# An antibody Fv at the surface of LSm3

The target was U6 snRNA-associated Sm-like protein LSm3: QQQTTNTVEEPLDLIRLSLDERIYVKMRNDRELRGRLHAYDQHLNMILGDVEETVTTIEIDEETYEEIYKSTKRNIPMLFVRGDGVVLVAPPLRVG

The starting binder was an antibody Fv: VH: EVQLVESGGGLVQPGGSLRLSCAASGFKSPKGASNWVRQAPGKGLEWVGQIRLELLKLTTHYAESVKGRFTISRDDSKNSLYLQMNSLKTEDTAVYYCARETTDPSLLGYYWGQGTTVTVSS VL: DIVMTQTPLSLSVTPGQPASISCKSSQSLVDEFGFTFLNWVLQKPGQSPQRLIYEVSRRDSGVPDRFSGSGSGTDFTLKISRVEAEDVGVYYCMQDLKLITFGQGTKLEIK

Computed backbone of the complex, before any changes:
Amino acid sequence: QQQTTNTVEEPLDLIRLSLDERIYVKMRNDRELRGRLHAYDQHLNMILGDVEETVTTIEIDEETYEEIYKSTKRNIPMLFVRGDGVVLVAPPLRVG
Amino acid sequence: EVQLVESGGGLVQPGGSLRLSCAASGFKSPKGASNWVRQAPGKGLEWVGQIRLELLKLTTHYAESVKGRFTISRDDSKNSLYLQMNSLKTEDTAVYYCARETTDPSLLGYYWGQGTTVTVSS
Amino acid sequence: DIVMTQTPLSLSVTPGQPASISCKSSQSLVDEFGFTFLNWVLQKPGQSPQRLIYEVSRRDSGVPDRFSGSGSGTDFTLKISRVEAEDVGVYYCMQDLKLITFGQGTKLEIK
């Protein structure tokens, strides 16, 4: 008995169910995106809207040799994301 | 255009029952959460409960003050949300609102009905 | 339960002047992926509630840009840069990370 559009039977069904929702996207280059999913394809190319981009860089403190993490954020009204750079896609975690 | 309309309020004695309805129109998707929120006379907003479709799973949650007495259901074929209220108490007297978030980009927002009044008194 | 505490509970403002409302949650409203589930809701006299802001600072459609939200973690602020007569009503902060909890409300009046 095969469920149609309301079941998770393939990995992309989770992305399909996230259409028009705000999602978290982790990119390979220490870039994180939080935006509304407008469109996607089978390769995880995505169109995101109202995006908050966070880029994290690592600097080494020359005195202590400790890693220092610095993040910069920017807002992007609309963004095309190539699927081959995507590591993780997640919906917000809430119960309410 | 999106619209929510509550109905079914009225005067009822303590221990009685009422069923509230919330008719929805203009929504394009059944997913997300639908909530009942109430407001006692002269008081603030109080969440009553919700029914949510999340990752293909339908769940209900209730405020502790109504758990066991109130039941939320929905009928997607009629675009309707229901609140069955049993064992009513005078402290349940309030205006009851249904509220629902839409994910449709052209209608993005959080929508509330006009409310329906429930009065529980002898 | 996450408790939401607003201050002040009442505010009287001359038209054209700024207003600021504070909201504090008993627990962080940030989820594992960095989303913050803090909303502001306005109920004008005789009307149903309406959401103004979601995710701390994101305005709903049609909400004037004189409304701005800020904050992080457990401390949040709603600001109205220039209060207008139509802004009268009761403002609630609302969390929707774990179920839904409202603050007590802040009544805004024009003097």
């Amino acid at each position: 008995q095969q469920q149609t559009t309301n079941t998770v039977e393939e990995p992309l069904d989770l992305i399909r169910l996230s259409l028009d929702e705000r999602i978290y996207v982790k990119m390979r280059n220490d870039r994180e995106l939080r935006g509304r999913l407008h469109a996607y394809d089978q390769h995880l190319n995505m169109i995101l809207g109202d995006v908050e981009e966070t880029v994290t860089t690592i600097e080494i403190d020359e005195e202590t040799y400790e890693e220092i993490y610095k993040s910069t954020k920017r807002n992007i009204p609309m963004l095309f994301v190539r699927g081959d750079g995507v590591v993780l896609v997640a919906p917000p975690l809430r119960v309410g | 255009e999106v619209q929510l309309v509550e109905s079914g309020g009225g005067l009822v004695q303590p221990g009685g029952s009422l069923r509230l309805s919330c008719a929805a129109s203009g929504f394009k998707s059944p997913k997300g959460a639908s909530n009942w929120v109430r407001q006692a006379p002269g008081k603030g907003l109080e969440w009553v409960g919700q029914i949510r479709l999340e990752l293909l799973k339908l769940t209900t949650h209730y405020a502790e003050s109504v758990k066991g007495r109130f039941t939320i259901s929905r009928d997607d074929s009629k675009n309707s949300l229901y609140l069955q209220m049993n064992s009513l108490k005078t402290e349940d007297t309030a205006v009851y609102y249904c509220a629902r978030e839409t994910t449709d980009p052209s209608l993005l927002g959080y929508y509330w009905g006009q409310g329906t009044t429930v009065t529980v008194s002898s | 339960d996450i408790v939401m505490t607003q201050t002040p509970l009442s505010l009287s403002v001359t038209p054209g002047q700024p207003a600021s409302i504070s909201c504090k949650s008993s627990q962080s409203l940030v989820d594992e992926f960095g989303f913050t589930f803090l909303n502001w809701v306005l109920q004008k006299p005789g009307q149903s509630p309406q959401r103004l802001i979601y995710e701390v600072s994101r305005r709903d459609s049609g909400v004037p840009d004189r409304f701005s939200g800020s904050g992080s973690g457990t401390d949040f602020t709603l600001k109205i840069s220039r209060v207008e007569a139509e802004d009268v009503g009761v403002y609630y902060c609302m969390q929707d990370l774990k179920l839904i909890t409202f603050g007590q409300g802040t009544k805004l009046e024009i003097k």

The site included target residues L17 to Y24, the strand bearing R34, R36 and H38, and the C-terminal tail from P91 to G96. Binder residues are marked VH or VL, and numbering is sequential along each chain, without an antibody scheme.

All structures and effects came from a model's assessment of the interface, and none was measured. Each round made substitutions in the incumbent, the best design up to that point.

## VL loops beside the tail

In round 1, VL E32D left predicted binding about the same. Glutamate and aspartate at this CDR-L1 position both lay against target L93, so shortening the side chain preserved both charge and contact. The starting design remained the incumbent.

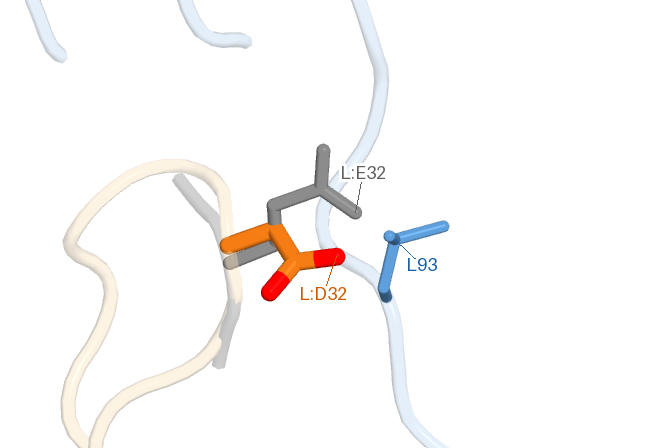
VL E32D beside target L93, with the old side chain in gray, the new one in orange and the target in blue. Dashes in these pictures mark polar contacts in a single prediction; the discussion ignores those that don't recur across predictions.

Round 2 tried VL L99W in CDR-L3, with no appreciable change in expected affinity. Leucine had only grazed target V95 and G96, whereas tryptophan rested on V95, and VL D96 and I100 gained contacts with target G96. The added contact brought no evident benefit, and the substitution was dropped.

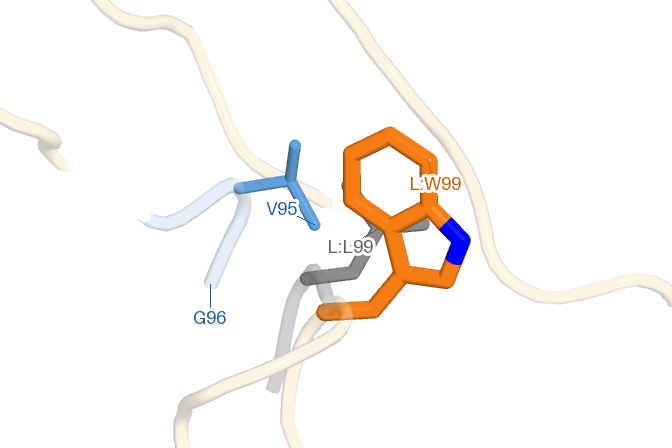
VL L99W with target V95 and G96.

## VH loops near the helix

Round 3 combined VH K31F + L55V + T103G, and the variant was predicted to bind far worse. VH K31 had hydrogen-bonded to the backbone of target L17 and L19, VH T103 had lain against target D20 and E21, and VH L55 had skimmed target L14.

Phenylalanine cannot donate lysine's hydrogen bonds, and glycine has no side chain to pack. Either loss could have mattered, but the variant could not be placed reliably and no substitution was tested alone. None was kept.

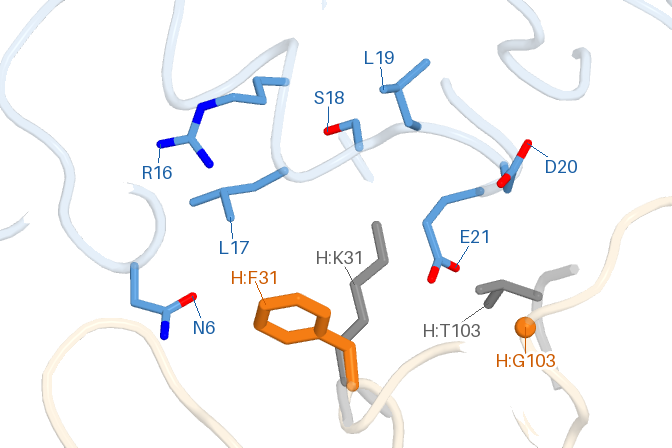
VH K31F + T103G laid onto the earlier design's pose, with target N6 and R16 to E21.

## CDR-L1 and the tail backbone

In round 4, VL D31I made the Fv far less likely to bind, by the model, and was discarded. Aspartate had touched target L93 and hydrogen-bonded to its backbone. No dependable structure emerged for the variant, but isoleucine's hydrocarbon side chain cannot make that bond, a plausible reason for the loss.

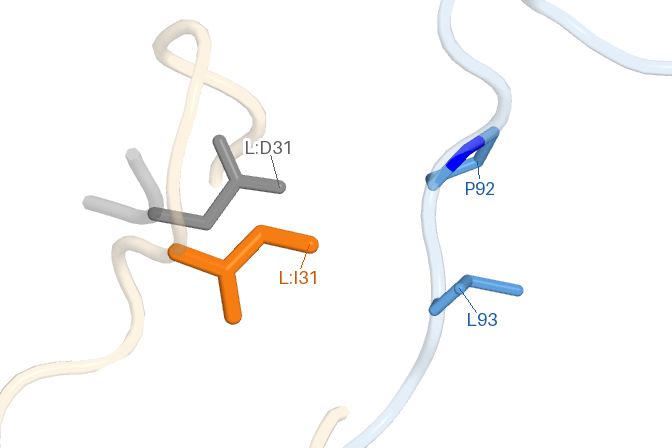
VL D31I with target P92 and L93.

Round 5 tested VL D31N, which was predicted to bind about as well as the incumbent. Asparagine lost the packing against target L93 but retained the hydrogen bond to its backbone. Together with round 4, this suggested that a short hydrogen-bonding side chain mattered more than negative charge. The incumbent kept aspartate.

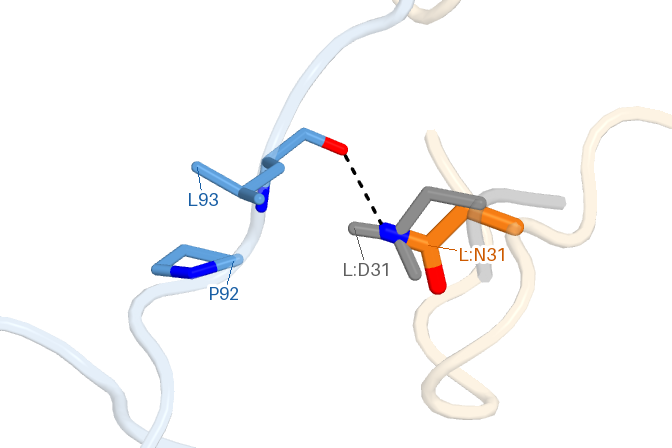
VL D31N with target P92 and L93.

## Around the tail and strands

Round 6 brought VH L56G + VL F33Y + VL L99P, a set expected to enhance affinity, and it became the incumbent. In CDR-H2, glycine exchanged leucine's packing against target N6 and T7 for a backbone-to-backbone hydrogen bond with N6. VL Y33 still lay against target Y24 and A90 and kept its backbone bond to target R34, but lost contact with target L93.

VL P99 settled against target V95, as did VH H61, while VL D96 gained a backbone bond with target G96. Glycine's flexibility and proline's rigidity may each have helped a loop fit, but the credit belonged to the set.

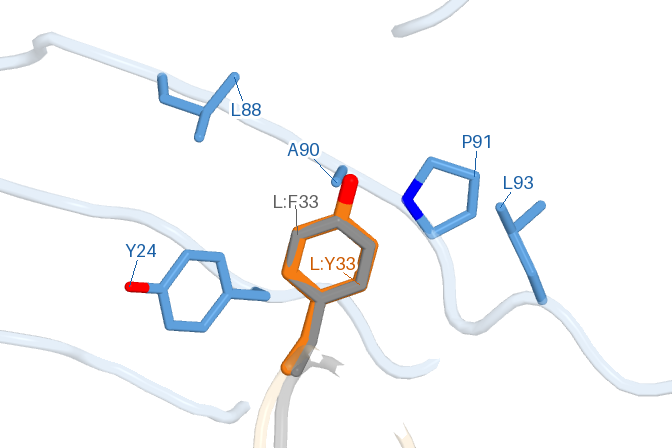
VL F33Y with target Y24, L88, A90, P91 and L93.

In round 7, VL Y54L + D96E + L97F was predicted to bind worse and was set aside. Leucine at framework position VL 54 lost tyrosine's hydrogen bond to target R36. In CDR-L3, VL E96 kept the salt bridge to target R94 but gave up the contacts with target G96, while VL F97 added packing against target R94. The losses apparently outweighed the gains, although their separate effects were unresolved.

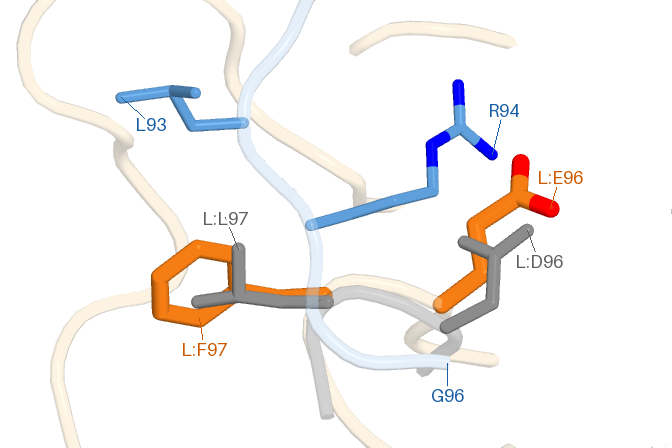
VL D96E + L97F with target L93, R94 and G96.

Round 8 paired VL E32I + K98G, and the result was more likely to bind, by the model. VL E32 had no stable contact in the incumbent, whereas isoleucine met target L93, a natural pairing of nonpolar side chains. VL position 98 only brushed the tail, as lysine or as glycine. Nearby, VH H61 gained a hydrogen bond to the backbone of target G96 as VH R52 lost one. Neither substitution was isolated, and both were carried forward.

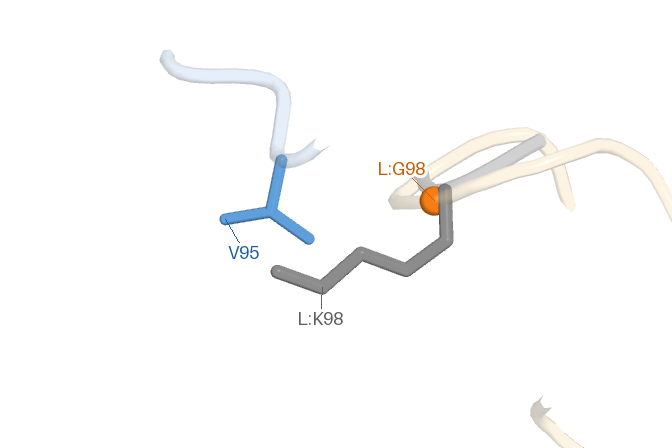
VL K98G beside target V95.

## CDR-H3 at the strand surface

In round 9, VH P105R left expected affinity essentially unchanged. Proline and arginine both leaned on target H38, and the added length and charge found no new partner. Proline stayed.

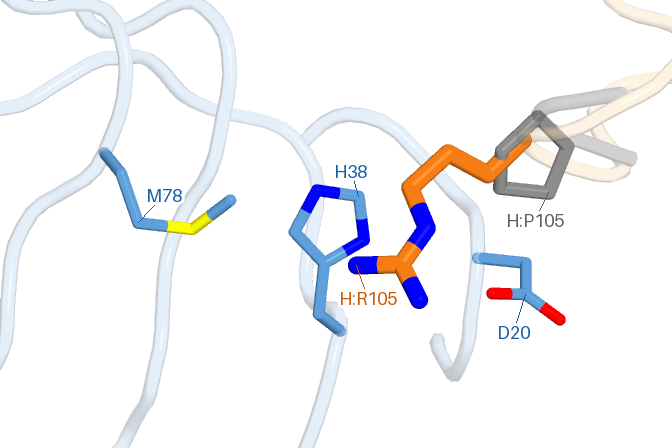
VH P105R with target D20, H38 and M78.

## The surroundings of target R94

Round 10 made the single substitution VL L97Y, which was predicted to bind better and entered the incumbent. Leucine had engaged the target through a backbone-to-backbone hydrogen bond with V95. Tyrosine preserved that bond and also lay against target R94 and V95. An aromatic ring offers a broad face to arginine and valine side chains, so this packing was the likely source of the gain.

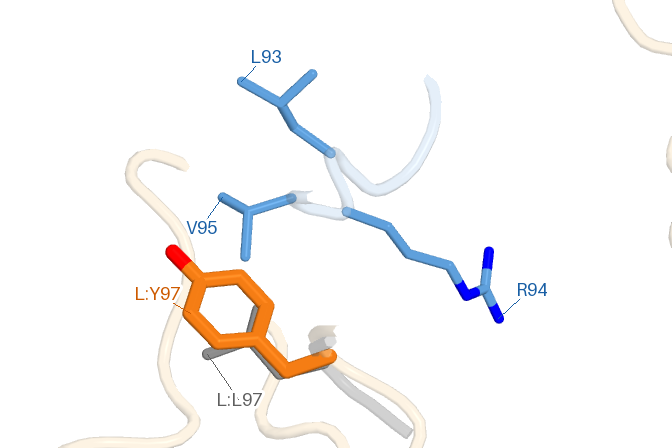
VL L97Y with target L93, R94 and V95.

Round 11 made the single substitution VL F37Y, which was expected to reduce affinity. The CDR-L1 phenylalanine had contacted target P92, L93 and R94. Tyrosine traded the L93 packing for a hydrogen bond to that residue's backbone, and VH T103 lost its bond to the backbone of target D20. The new bond perhaps failed to repay the cost of burying a hydroxyl in a close-fitting spot. Phenylalanine was retained.

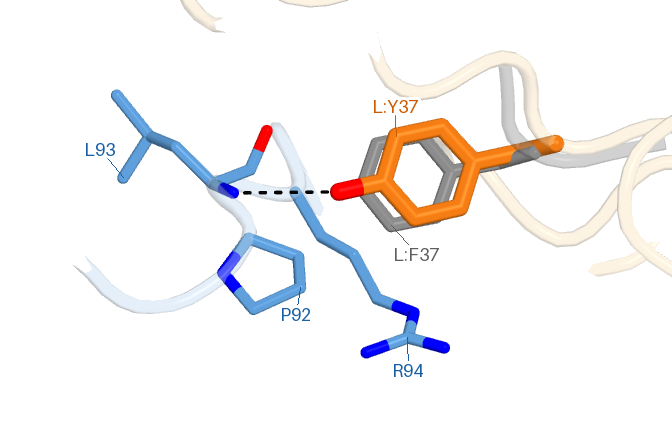
VL F37Y with target P92, L93 and R94.

In round 12, VH R52N + VL Y54F + VL Y97F was far less likely to bind, by the model, and was rejected. VH R52 had rested against target R94 despite their like charges, and asparagine made no lasting contact. VL F54 lacked the hydroxyl that had bonded to target R36. VL F97 kept tyrosine's contacts, so suspicion fell mainly on the other two substitutions, without separating them.

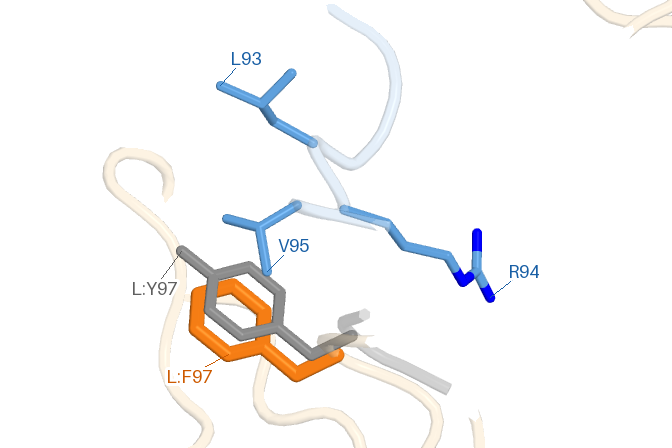
VL Y97F with target L93, R94 and V95.

## CDR-H1 and the VL face

Round 13 tried VH P30K + VL Y97L, predicted to bind worse and not adopted. VH P30 had only a glancing contact with target N6, and lysine found no steady partner. VL L97 kept the backbone bond but lost the packing against target R94 and V95. Since this reversed round 10, removing the ring probably explained at least part of the decline.

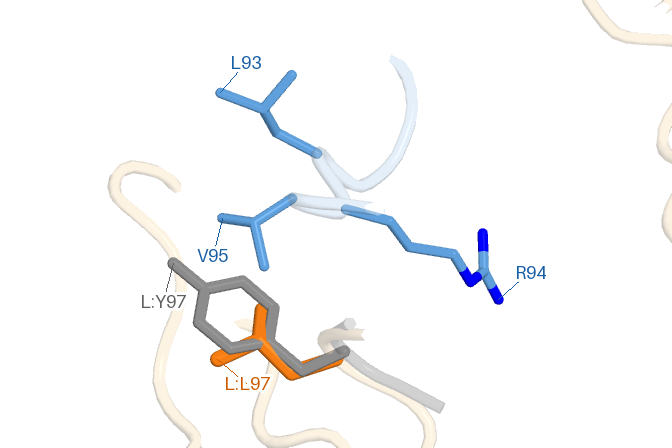
VL Y97L with target L93, R94 and V95.

In round 14, VH P30T + VL D31M + VL Y54Q was expected to reduce affinity sharply. VL M31 lay against target R94 and lost aspartate's bond to the backbone of target L93. VL Q54 did not replace tyrosine's bond to target R36, and VH T30 had no persistent contact. These lost hydrogen bonds echoed earlier rounds, though the cost could not be apportioned. The incumbent stood.

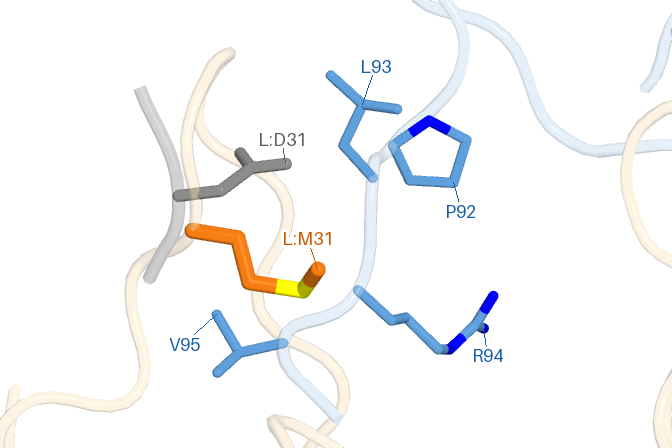
VL D31M with target P92 to V95.

Round 15 combined VL D31E + F35H, which was predicted to bind far worse and was dropped. VL E31 still bonded to the backbone of target L93, but its packing shifted to target P92. VL F35 had nestled among target R22, I23, Y24, R34 and P92, and the smaller, more polar histidine no longer reached Y24. A poorer fit at either position was plausible, but these modest contact changes did not fully explain so large a fall.

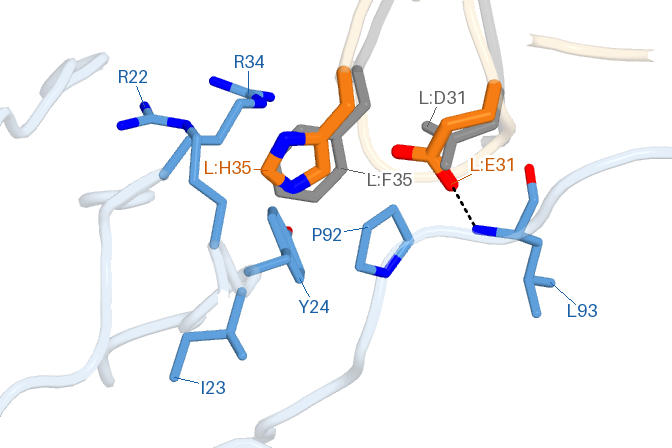
VL D31E + F35H with target R22, I23, Y24, R34, P92 and L93.

In round 16, VH P30K + VH K57I + VL Y97L was less likely to bind, by the model. Neither new VH residue engaged the target consistently. VL L97 did touch target V95 this time, but again missed target R94, suggesting that tyrosine's contact with the arginine was valuable. The incumbent was unchanged.

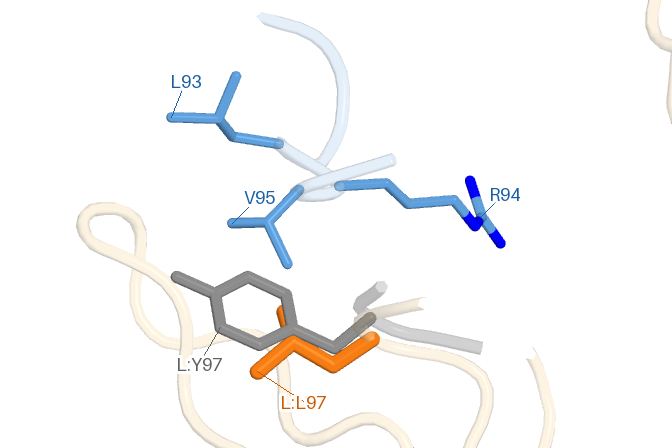
VL Y97L beside target L93, R94 and V95.

## Loops facing the strands

Round 17 tested VH P105R on the current incumbent, and predicted binding stayed about level. Proline here touched target D20 and H38, while arginine kept only H38. As in round 9, the position tolerated the exchange, but it was not adopted.

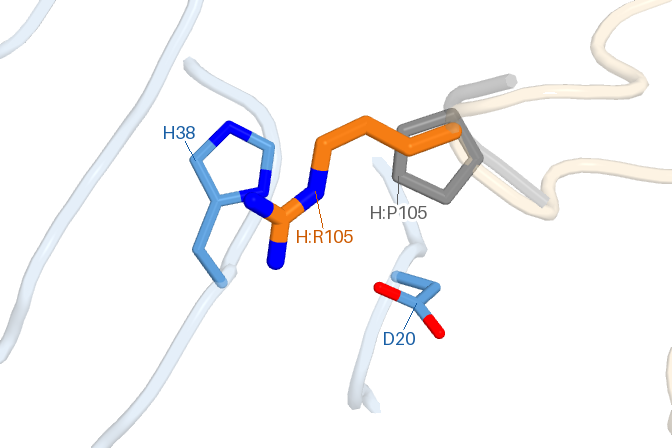
VH P105R with target D20 and H38.

In round 18, VL F35V + D96E was expected to reduce affinity greatly and was discarded. Valine removed the ring that had spanned the target's strands and P92, while glutamate lengthened the side chain that had formed a salt bridge with target R94. The model could not settle on a binding arrangement, so the new contacts and each substitution's share of the loss were unknown.

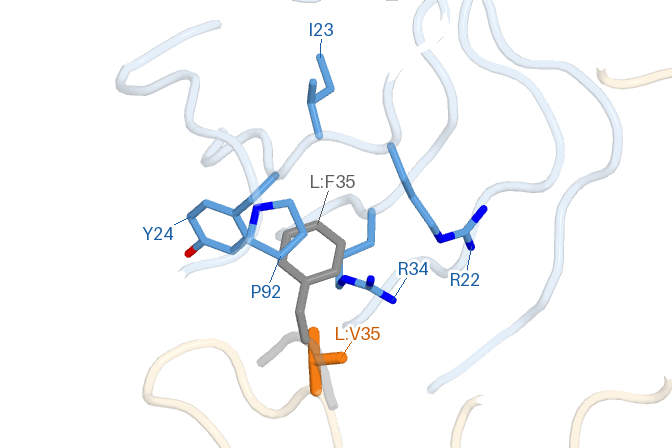
VL F35V with target R22, I23, Y24, R34 and P92.

## The whole interface

The best design was the incumbent from round 10, predicted to bind far better than the start. It carried VH L56G together with VL E32I + F33Y + L97Y + K98G + L99P.

Its sequence was: VH: EVQLVESGGGLVQPGGSLRLSCAASGFKSPKGASNWVRQAPGKGLEWVGQIRLELGKLTTHYAESVKGRFTISRDDSKNSLYLQMNSLKTEDTAVYYCARETTDPSLLGYYWGQGTTVTVSS VL: DIVMTQTPLSLSVTPGQPASISCKSSQSLVDIYGFTFLNWVLQKPGQSPQRLIYEVSRRDSGVPDRFSGSGSGTDFTLKISRVEAEDVGVYYCMQDYGPITFGQGTKLEIK

Its confidently modelled interface placed VL along the target's tail and strands. VH K31 and T103 bonded to the backbone of target L19 and D20, respectively, and VL E55 formed a salt bridge with target R22.

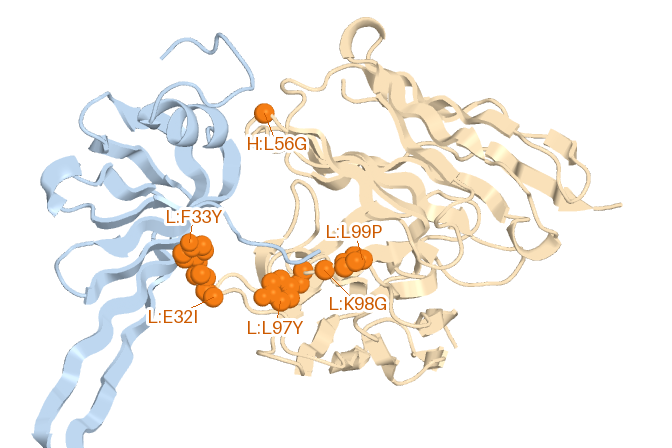
The whole final complex, with the target in pale blue, the binder in pale orange and side chains that differ from the start as orange spheres.

The predictions favored a binder that gripped the target's tail by both backbone and side chains. The clearest preferences, from single substitutions, were a short hydrogen-bonding residue at VL 31 (aspartate or asparagine), phenylalanine over tyrosine at VL 37, and tyrosine over leucine at VL 97, against target R94 and V95.

Combined substitutions gave less direct support for phenylalanine at VL 35, tyrosine at VL 54 to reach target R36, and both VL D96 and VH R52 beside target R94. They also favored keeping VH K31 and T103, and were consistent with a nonpolar side chain at VL 32. VH 105 accepted proline or arginine.

The predictions argued against a hydrophobic residue at VL 31, an added hydroxyl at VL 37 and loss of the ring at VL 97. More tentatively, they disfavored shrinking VL 35, lengthening the acid at VL 96 and giving up the hydrogen bond from VL 54.